# Mutating an antibody Fv against a LytTR family transcriptional regulator

The target was a LytTR family transcriptional regulator from Neolewinella, possibly a single domain of it: MAFQSGQLTITSDPRSPDPRRDRIYVHYKKRMTRIMTSEIRYVEANRAYCHLVTTDGREFTLSLSLGALERQLPQGNIIRIHRSYLANVLHIDGIGDKALRTGKKTLPLSRNCREELFRRIRVIGKG

The starting Fv, with heavy (HC) and light (LC) chains each numbered sequentially: VH: EVQLVESGGGLVQPGGSLRLSCAASGYTFSTYAINWVRQAPGKGLEWVGWINPRWKITTYAADFKRRFTFSLDTSKSTAYLQMNSLRAEDTAVYYCAKPPSDEPPYDGNVEVWGQGTLVTVSS VL: DIQMTQSPSSLSASVGDRVTITCSASQDVEEAVNWYQQKPGKAPKVLIYFADDLESGVPSRFSGSGSGTDFTLTISSLQPEDFATYYCQQFYSNPETFGQGTKVEIK

Here is the predicted structure of the unmutated complex.
Amino acid sequence: MAFQSGQLTITSDPRSPDPRRDRIYVHYKKRMTRIMTSEIRYVEANRAYCHLVTTDGREFTLSLSLGALERQLPQGNIIRIHRSYLANVLHIDGIGDKALRTGKKTLPLSRNCREELFRRIRVIGKG
Amino acid sequence: EVQLVESGGGLVQPGGSLRLSCAASGYTFSTYAINWVRQAPGKGLEWVGWINPRWKITTYAADFKRRFTFSLDTSKSTAYLQMNSLRAEDTAVYYCAKPPSDEPPYDGNVEVWGQGTLVTVSS
Amino acid sequence: DIQMTQSPSSLSASVGDRVTITCSASQDVEEAVNWYQQKPGKAPKVLIYFADDLESGVPSRFSGSGSGTDFTLTISSLQPEDFATYYCQQFYSNPETFGQGTKVEIK
Repeated sequence: MAFQSGQLTITSDPRSPDPRRDRIYVHYKKRMTRIMTSEIRYVEANRAYCHLVTTDGREFTLSLSLGALERQLPQGNIIRIHRSYLANVLHIDGIGDKALRTGKKTLPLSRNCREELFRRIRVIGKG
Repeated sequence: EVQLVESGGGLVQPGGSLRLSCAASGYTFSTYAINWVRQAPGKGLEWVGWINPRWKITTYAADFKRRFTFSLDTSKSTAYLQMNSLRAEDTAVYYCAKPPSDEPPYDGNVEVWGQGTLVTVSS
Repeated sequence: DIQMTQSPSSLSASVGDRVTITCSASQDVEEAVNWYQQKPGKAPKVLIYFADDLESGVPSRFSGSGSGTDFTLTISSLQPEDFATYYCQQFYSNPETFGQGTKVEIK
């Protein structure tokens, strides 16, 4: 470990937690509840409501549209896969032609969203 | 075939109460929300609110929160709108509507409306 | 609340005319807008989902467009059965809100 006299320059460590990027807080059951973005499996929409499902099985119903939620989510691994769904790329277990699998759940995958999804993942053997 | 049928409308005095029913058939009732929308004679459409049995939530437009209550009887595939402290401005045709399916596959899923039931609030 | 303002409130048109109805949202609603047709004494019928997605069984002369705050319903060649009142609706945020309606009448 070296100490430099005079000026100490501290650069951001990309591995350091950033609470504006790695978590969200939602109003749920009369309180603000923290959800780590890595724990989000997928989001399902119905009109002006979203149902957010975590990897450990917690479910949150949020009073906002999917688009509004998408805009408030940190940039990262949670992406639009269908007009009614967001999915966390970290938790996608299989990708088919018109659907994807995340855990035991099968979600629809639109053509436009499929192309964007493939830009975000490494596929072995694809020419 | 998905169908919704409203009933329970009629004439009621100001300050009175009335319960509307929305009988559903042709789909798994417990998995879909029911929207309530009303239309006063000669006027436009007004959202009253909705109930979602799967997500176990209810939401009312602000004007109705304290006077109207949604409920369900899943054994009869029926949604209810309980209206209390009725006023003349509550006179309207009341509709229930089921949103499109949110289960895969989504092709061919449509929003379905009932035919409406008239509520008249008059002395 | 998000206000939906339709224009015009009414119009008179002839069979075969191109009819355009606009809907303006008081804030950004993305594409979360539906269009409905209603005939006297009947329930509303959805024509367009999500600004531009034509409902199954709806004639192709109907089309929708728009995003953000400005939306348009177009009837490319008006037919006798199209004389009705048309509503836009946002479902971006609660409460869901409808435009005041546009009555399309025969001239």

All structures and outcomes here were predicted by a structural model and remain unverified by experiment.

## 1. HC D102S and LC Y92N

This design was predicted to bind far more strongly than its parent, the starting Fv, and replaced it. In CDR-H3, serine kept the backbone hydrogen bond to target Y85. In CDR-L3, tyrosine had rested against target S65, which asparagine only grazed. LC E30 gained a hydrogen bond to S65, perhaps given room by the smaller residue, while HC Y106 left target P108. Neither mutation could be credited alone.

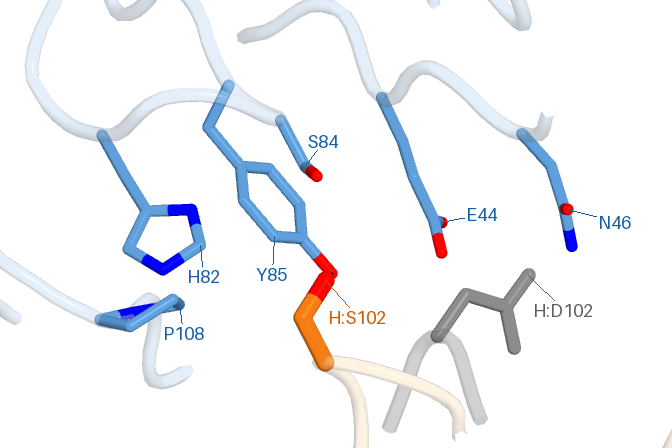
HC D102S near target S84 and Y85, with the old side chain gray, the new one orange and target residues blue. Here and below, any dashes link polar atoms that lie close in one sampled model; the description keeps to bonds found in a majority of the models.

## 2. LC E31S and LC E96R

Judged against the parent, the predicted hold on the target was far looser, with no reliable pose. LC E31 had lacked steady contacts, but LC E96 had formed a salt bridge with target R47. Placing arginine opposite arginine probably turned attraction into repulsion.

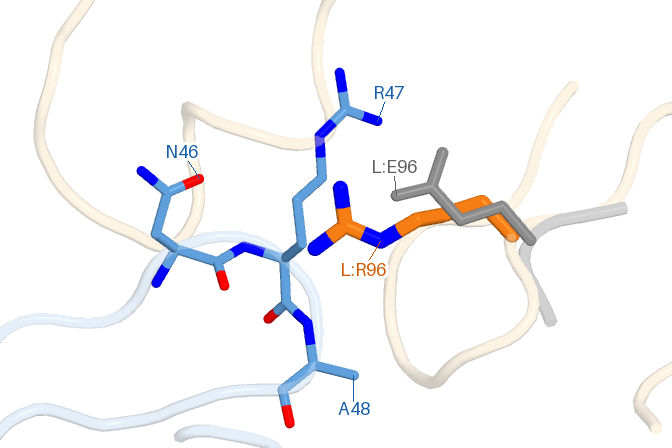
LC E96R, overlaid on the parent's pose, with target N46, R47 and A48.

## 3. LC F91E, LC N92H and LC N94F

The model indicated much weaker binding and could not place this design confidently. In the parent, LC F91 lay against target R47, LC N92 brushed target A48 and S65, and LC N94 hydrogen-bonded to target Y49. Losing the ring at 91 or the polar group at 94 may have undone the CDR-L3 fit.

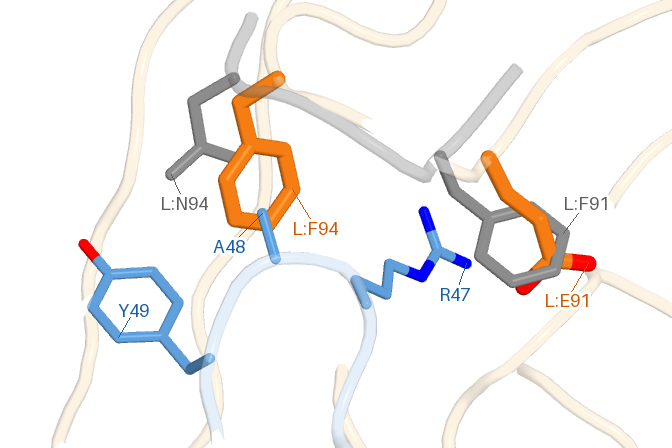
LC N94F and LC F91E with target R47, A48 and Y49.

## 4. LC E30D, LC F50E and LC F91D

Predicted binding was far weaker than the parent's, and the pose was uncertain. LC E30 had reached target S65, G67 and R71, while LC F50 and LC F91 had lain against target R83 and R47. Aromatic rings offer arginine a broad, electron-rich face, which carboxylates may have failed to replace despite their complementary charge.

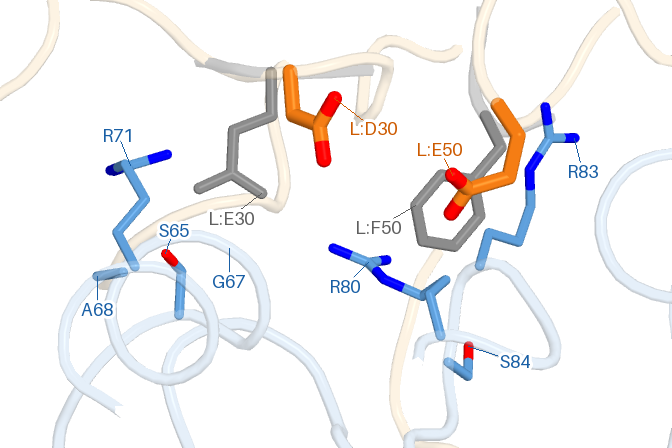
LC E30D and LC F50E, overlaid on the parent's pose, near target S65, R71 and R83.

## 5. HC I57S and LC F50G

The computed hold was much looser, and no dependable pose emerged. HC I57, in CDR-H2, had nestled against target Y49 and T61, and LC F50, in CDR-L2, against target R83. Shrinking both probably removed nonpolar surface at two separate sites.

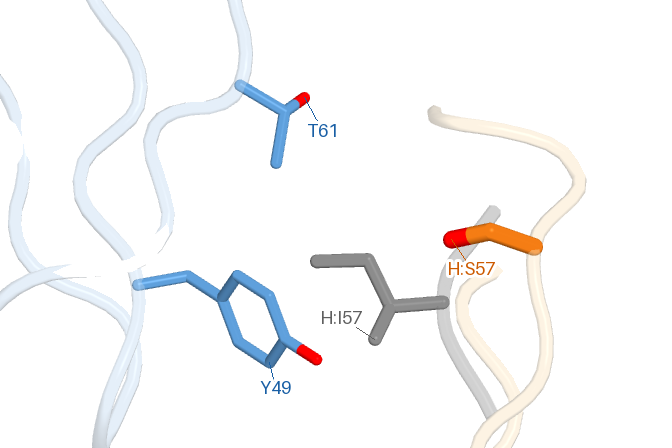
HC I57S with target Y49 and T61.

## 6. HC W50Y and LC Y49G

This design was expected to bind more tightly, and became the parent. Tyrosine in CDR-H2 preserved tryptophan's packing against target R47 and Y49 and added a hydrogen bond to target N46, a plausible source of the gain. The framework glycine gave up only a glancing contact with target R83. Elsewhere, HC Y106 returned to target P108 and HC W55 lost target C50.

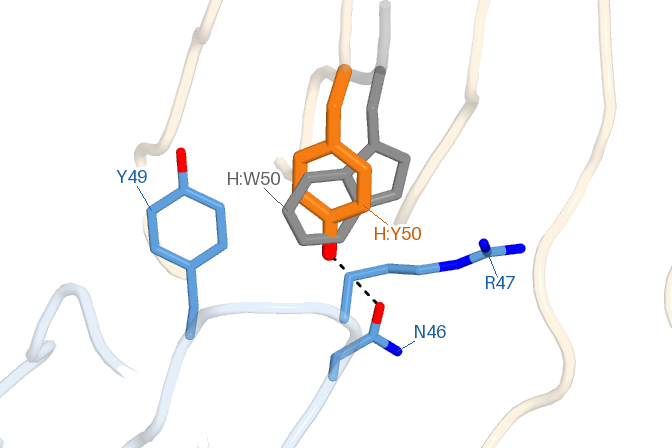
HC W50Y with target N46, R47 and Y49.

## 7. HC Y106L and LC Q89Y

This design was predicted to bind less strongly than the parent. Leucine lost tyrosine's contact with target P108. LC Y89 hydrogen-bonded to target R47, which glutamine had only skimmed, but the HC E111 salt bridge to R47 disappeared, as did packing of HC Y50 against target Y49 and HC S102 against target Y85. The bulkier residue at 89 may have disturbed R47's established partners.

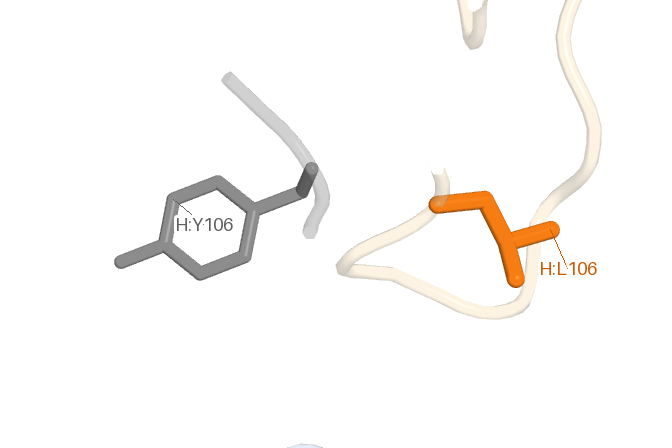
HC Y106L, with the parent overlaid on the new pose and no target residue close enough to draw.

## 8. HC Y50Q, HC S102D and HC E103D

The modelled hold was looser than the parent's. Glutamine lost the tyrosine's hydrogen bond and packing, merely brushing target N46 and R47. HC D102 added a salt bridge to target R83, while HC D103, like glutamate, paired with target K105 but sat near the like-charged target E44. HC I57 and HC Y106 also lost contacts. The new bridge apparently could not offset these losses.

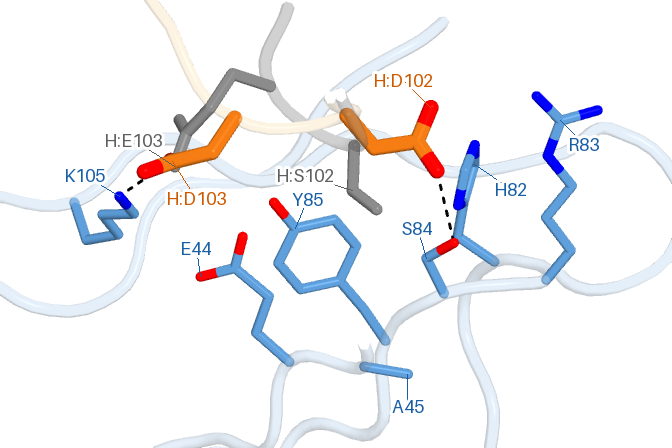
HC S102D and HC E103D near target E44, R83, Y85 and K105.

## 9. HC P99L, HC E103N and LC E30D

Tighter binding was expected of this design, which became the parent. HC L99 lay against target R47, as proline had. HC N103 gave up the salt bridge to target K105 but gained a backbone hydrogen bond to target Y85, and its neutrality probably relieved repulsion from target E44. In CDR-L1, the shorter LC D30 retained only the salt bridge to target R71. HC W55 gained target T61, while HC Y106 left target P108. The individual contributions were not separated.

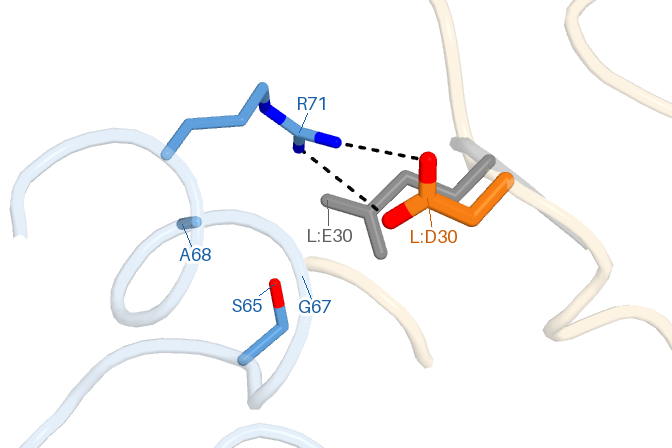
LC E30D with target S65, G67, A68 and R71.

## 10. HC L99D and LC N94L

Binding was predicted to be weaker than the parent's. HC D99 added a salt bridge to target R47 and a hydrogen bond to target N46, yet HC P100 lost its backbone bond to N46 and HC W55 left target T61. LC L94 traded a hydrogen bond to target Y49 for nonpolar contact with Y49 and neighbouring A48. The new interactions may not have repaid the cost of burying a charge.

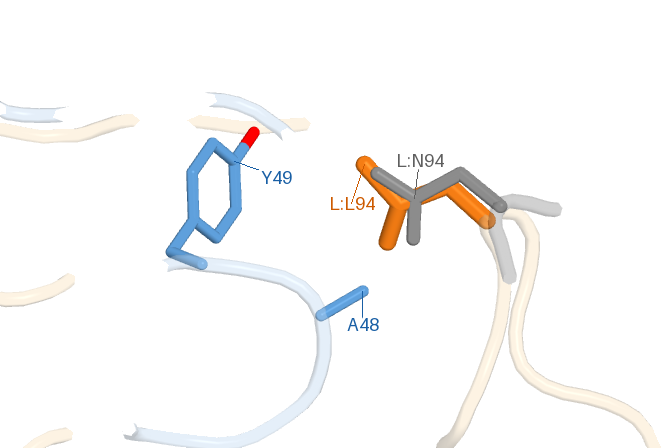
LC N94L with target A48 and Y49.

## 11. HC L99H and LC S93N

Against the parent, the computed hold was far looser. LC position 93 only grazed target A48 before and after. HC H99 added hydrogen bonds to target N46 and R47, but the HC P100 bond to N46 and the HC W55 contact with target T61 vanished again. This suggested that polar residues at 99 unsettled the surrounding fit.

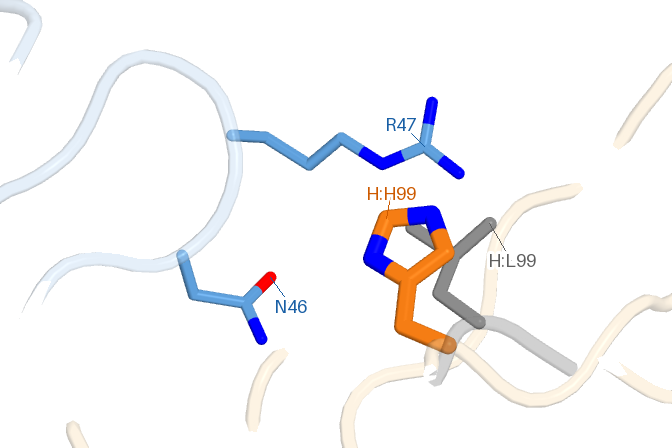
HC L99H with target N46 and R47.

## 12. LC F50M, LC D53L and LC N92A

This design was expected to bind less tightly than the parent. LC M50 and LC L53 both touched target R83, and LC M50 added a backbone hydrogen bond, but the aromatic ring and the LC D53 salt bridge were gone. LC A92 lost asparagine's hydrogen bond to target S65. Nonpolar contact seemed a poor substitute for these polar pairings.

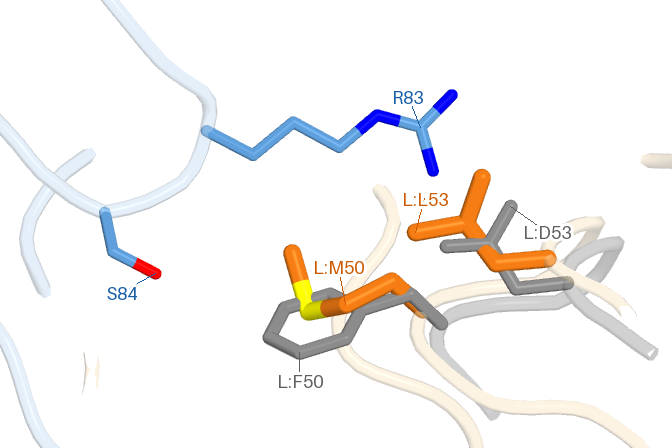
LC F50M and LC D53L with target R83 and S84.

## 13. HC R54N and HC T59V

Predicted binding was about as strong as that of the parent, which was retained. HC N54 lost the salt bridge to target E44, and HC V59 replaced a hydrogen bond to target Y49 with packing. New contacts elsewhere, including a backbone bond between LC F91 and target A48, may have compensated, or the lost bonds may have contributed little.

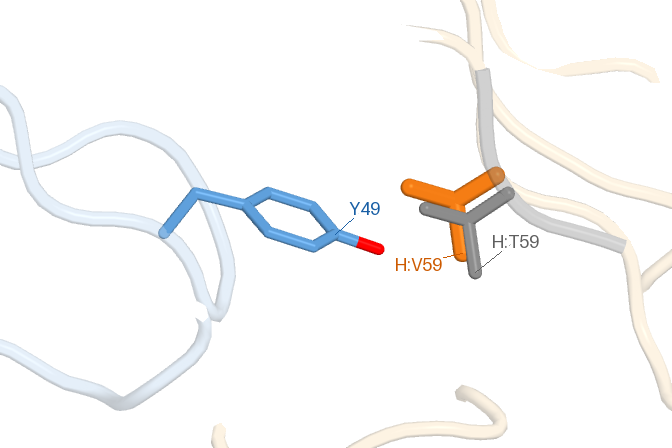
HC T59V with target Y49.

## 14. HC L99W, LC D30N and LC N94L

The modelled hold was much looser than the parent's. HC W99 still touched target R47, but HC Y50 no longer did, suggesting crowding, and HC S102 lost its packing against target Y85. LC N30 reduced the salt bridge with target R71 to a hydrogen bond, and LC L94 again gave up the hydrogen bond to target Y49.

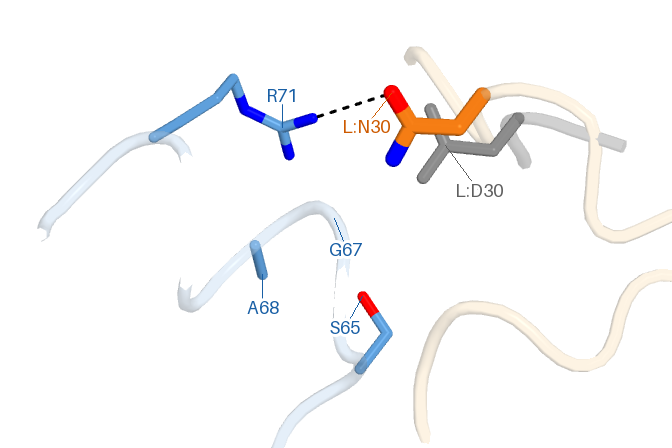
LC D30N with target S65, G67, A68 and R71.

## 15. HC R54L, HC L99K and HC S102A

This design was expected to bind far less tightly, and its pose was unresolved. In the parent, HC R54 paired with target E44, HC L99 lay against target R47, and HC S102 hydrogen-bonded to target A45, S84 and Y85. Lysine probably repelled R47, while alanine removed the serine hydroxyl. Design 13 had tolerated losing HC R54, making that a less likely cause.

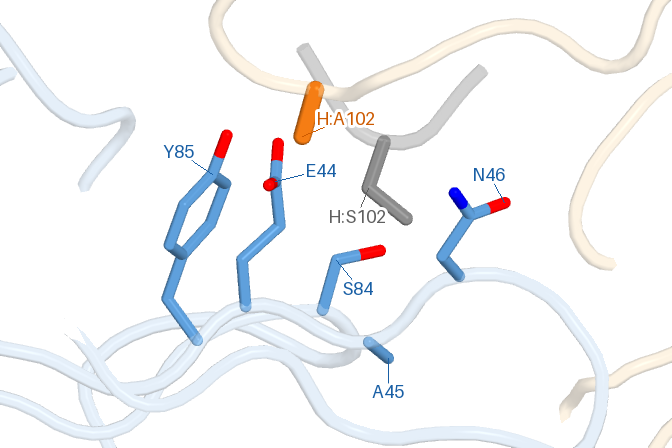
HC S102A near target A45, S84 and Y85.

## 16. HC W55T and LC N92H

Binding was predicted to be far weaker than the parent's. HC W55 had covered target E44, A45, N46, Y49, H51 and T61, whereas threonine only skimmed target H51 and E59. Hydrogen bonds from HC Y50 and HC P100 to target N46 disappeared, along with the LC D30 salt bridge to target R71. LC H92 kept the bond to target S65, so losing the broad indole was the likelier cause.

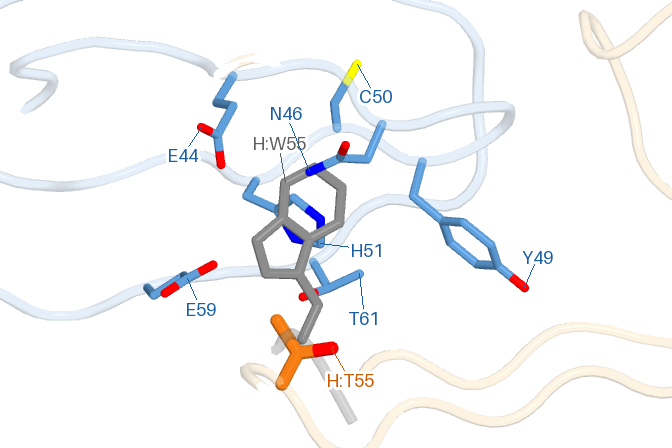
HC W55T near target E44, N46, Y49, H51 and T61.

## The final design and the target's preferences

Design 9 was best overall, with a confidently modelled interface and far stronger predicted binding than the starting Fv. It carried HC W50Y, P99L, D102S and E103N, and LC E30D, Y49G and Y92N.

Its sequence was: VH: EVQLVESGGGLVQPGGSLRLSCAASGYTFSTYAINWVRQAPGKGLEWVGYINPRWKITTYAADFKRRFTFSLDTSKSTAYLQMNSLRAEDTAVYYCAKLPSSNPPYDGNVEVWGQGTLVTVSS VL: DIQMTQSPSSLSASVGDRVTITCSASQDVDEAVNWYQQKPGKAPKVLIGFADDLESGVPSRFSGSGSGTDFTLTISSLQPEDFATYYCQQFNSNPETFGQGTKVEIK

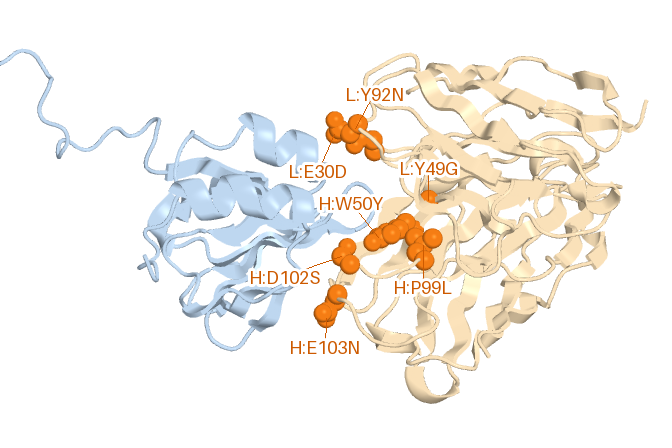
The final complex, with the target pale blue, the binder pale orange and mutated side chains as orange spheres.

The predictions favored surrounding target R47 with aromatic HC Y50 and LC F91, aliphatic HC L99, and acidic HC E111 and LC E96. They likewise favored a ring and an acid, LC F50 and D53, at target R83, and an acid at LC 30 for target R71. The strand surface around target Y49 suited large nonpolar HC W55 and I57. Small, neutral polar residues suited HC 102 and 103 near target Y85, LC 92 at target S65, and LC 94 at target Y49.

Although mutations were tested only in combination, the predictions argued against positive charge beside target R47, polar or oversized residues at HC 99, and removing interface rings. Extra hydrogen bonds or salt bridges did not ensure better predicted binding when established contacts were lost.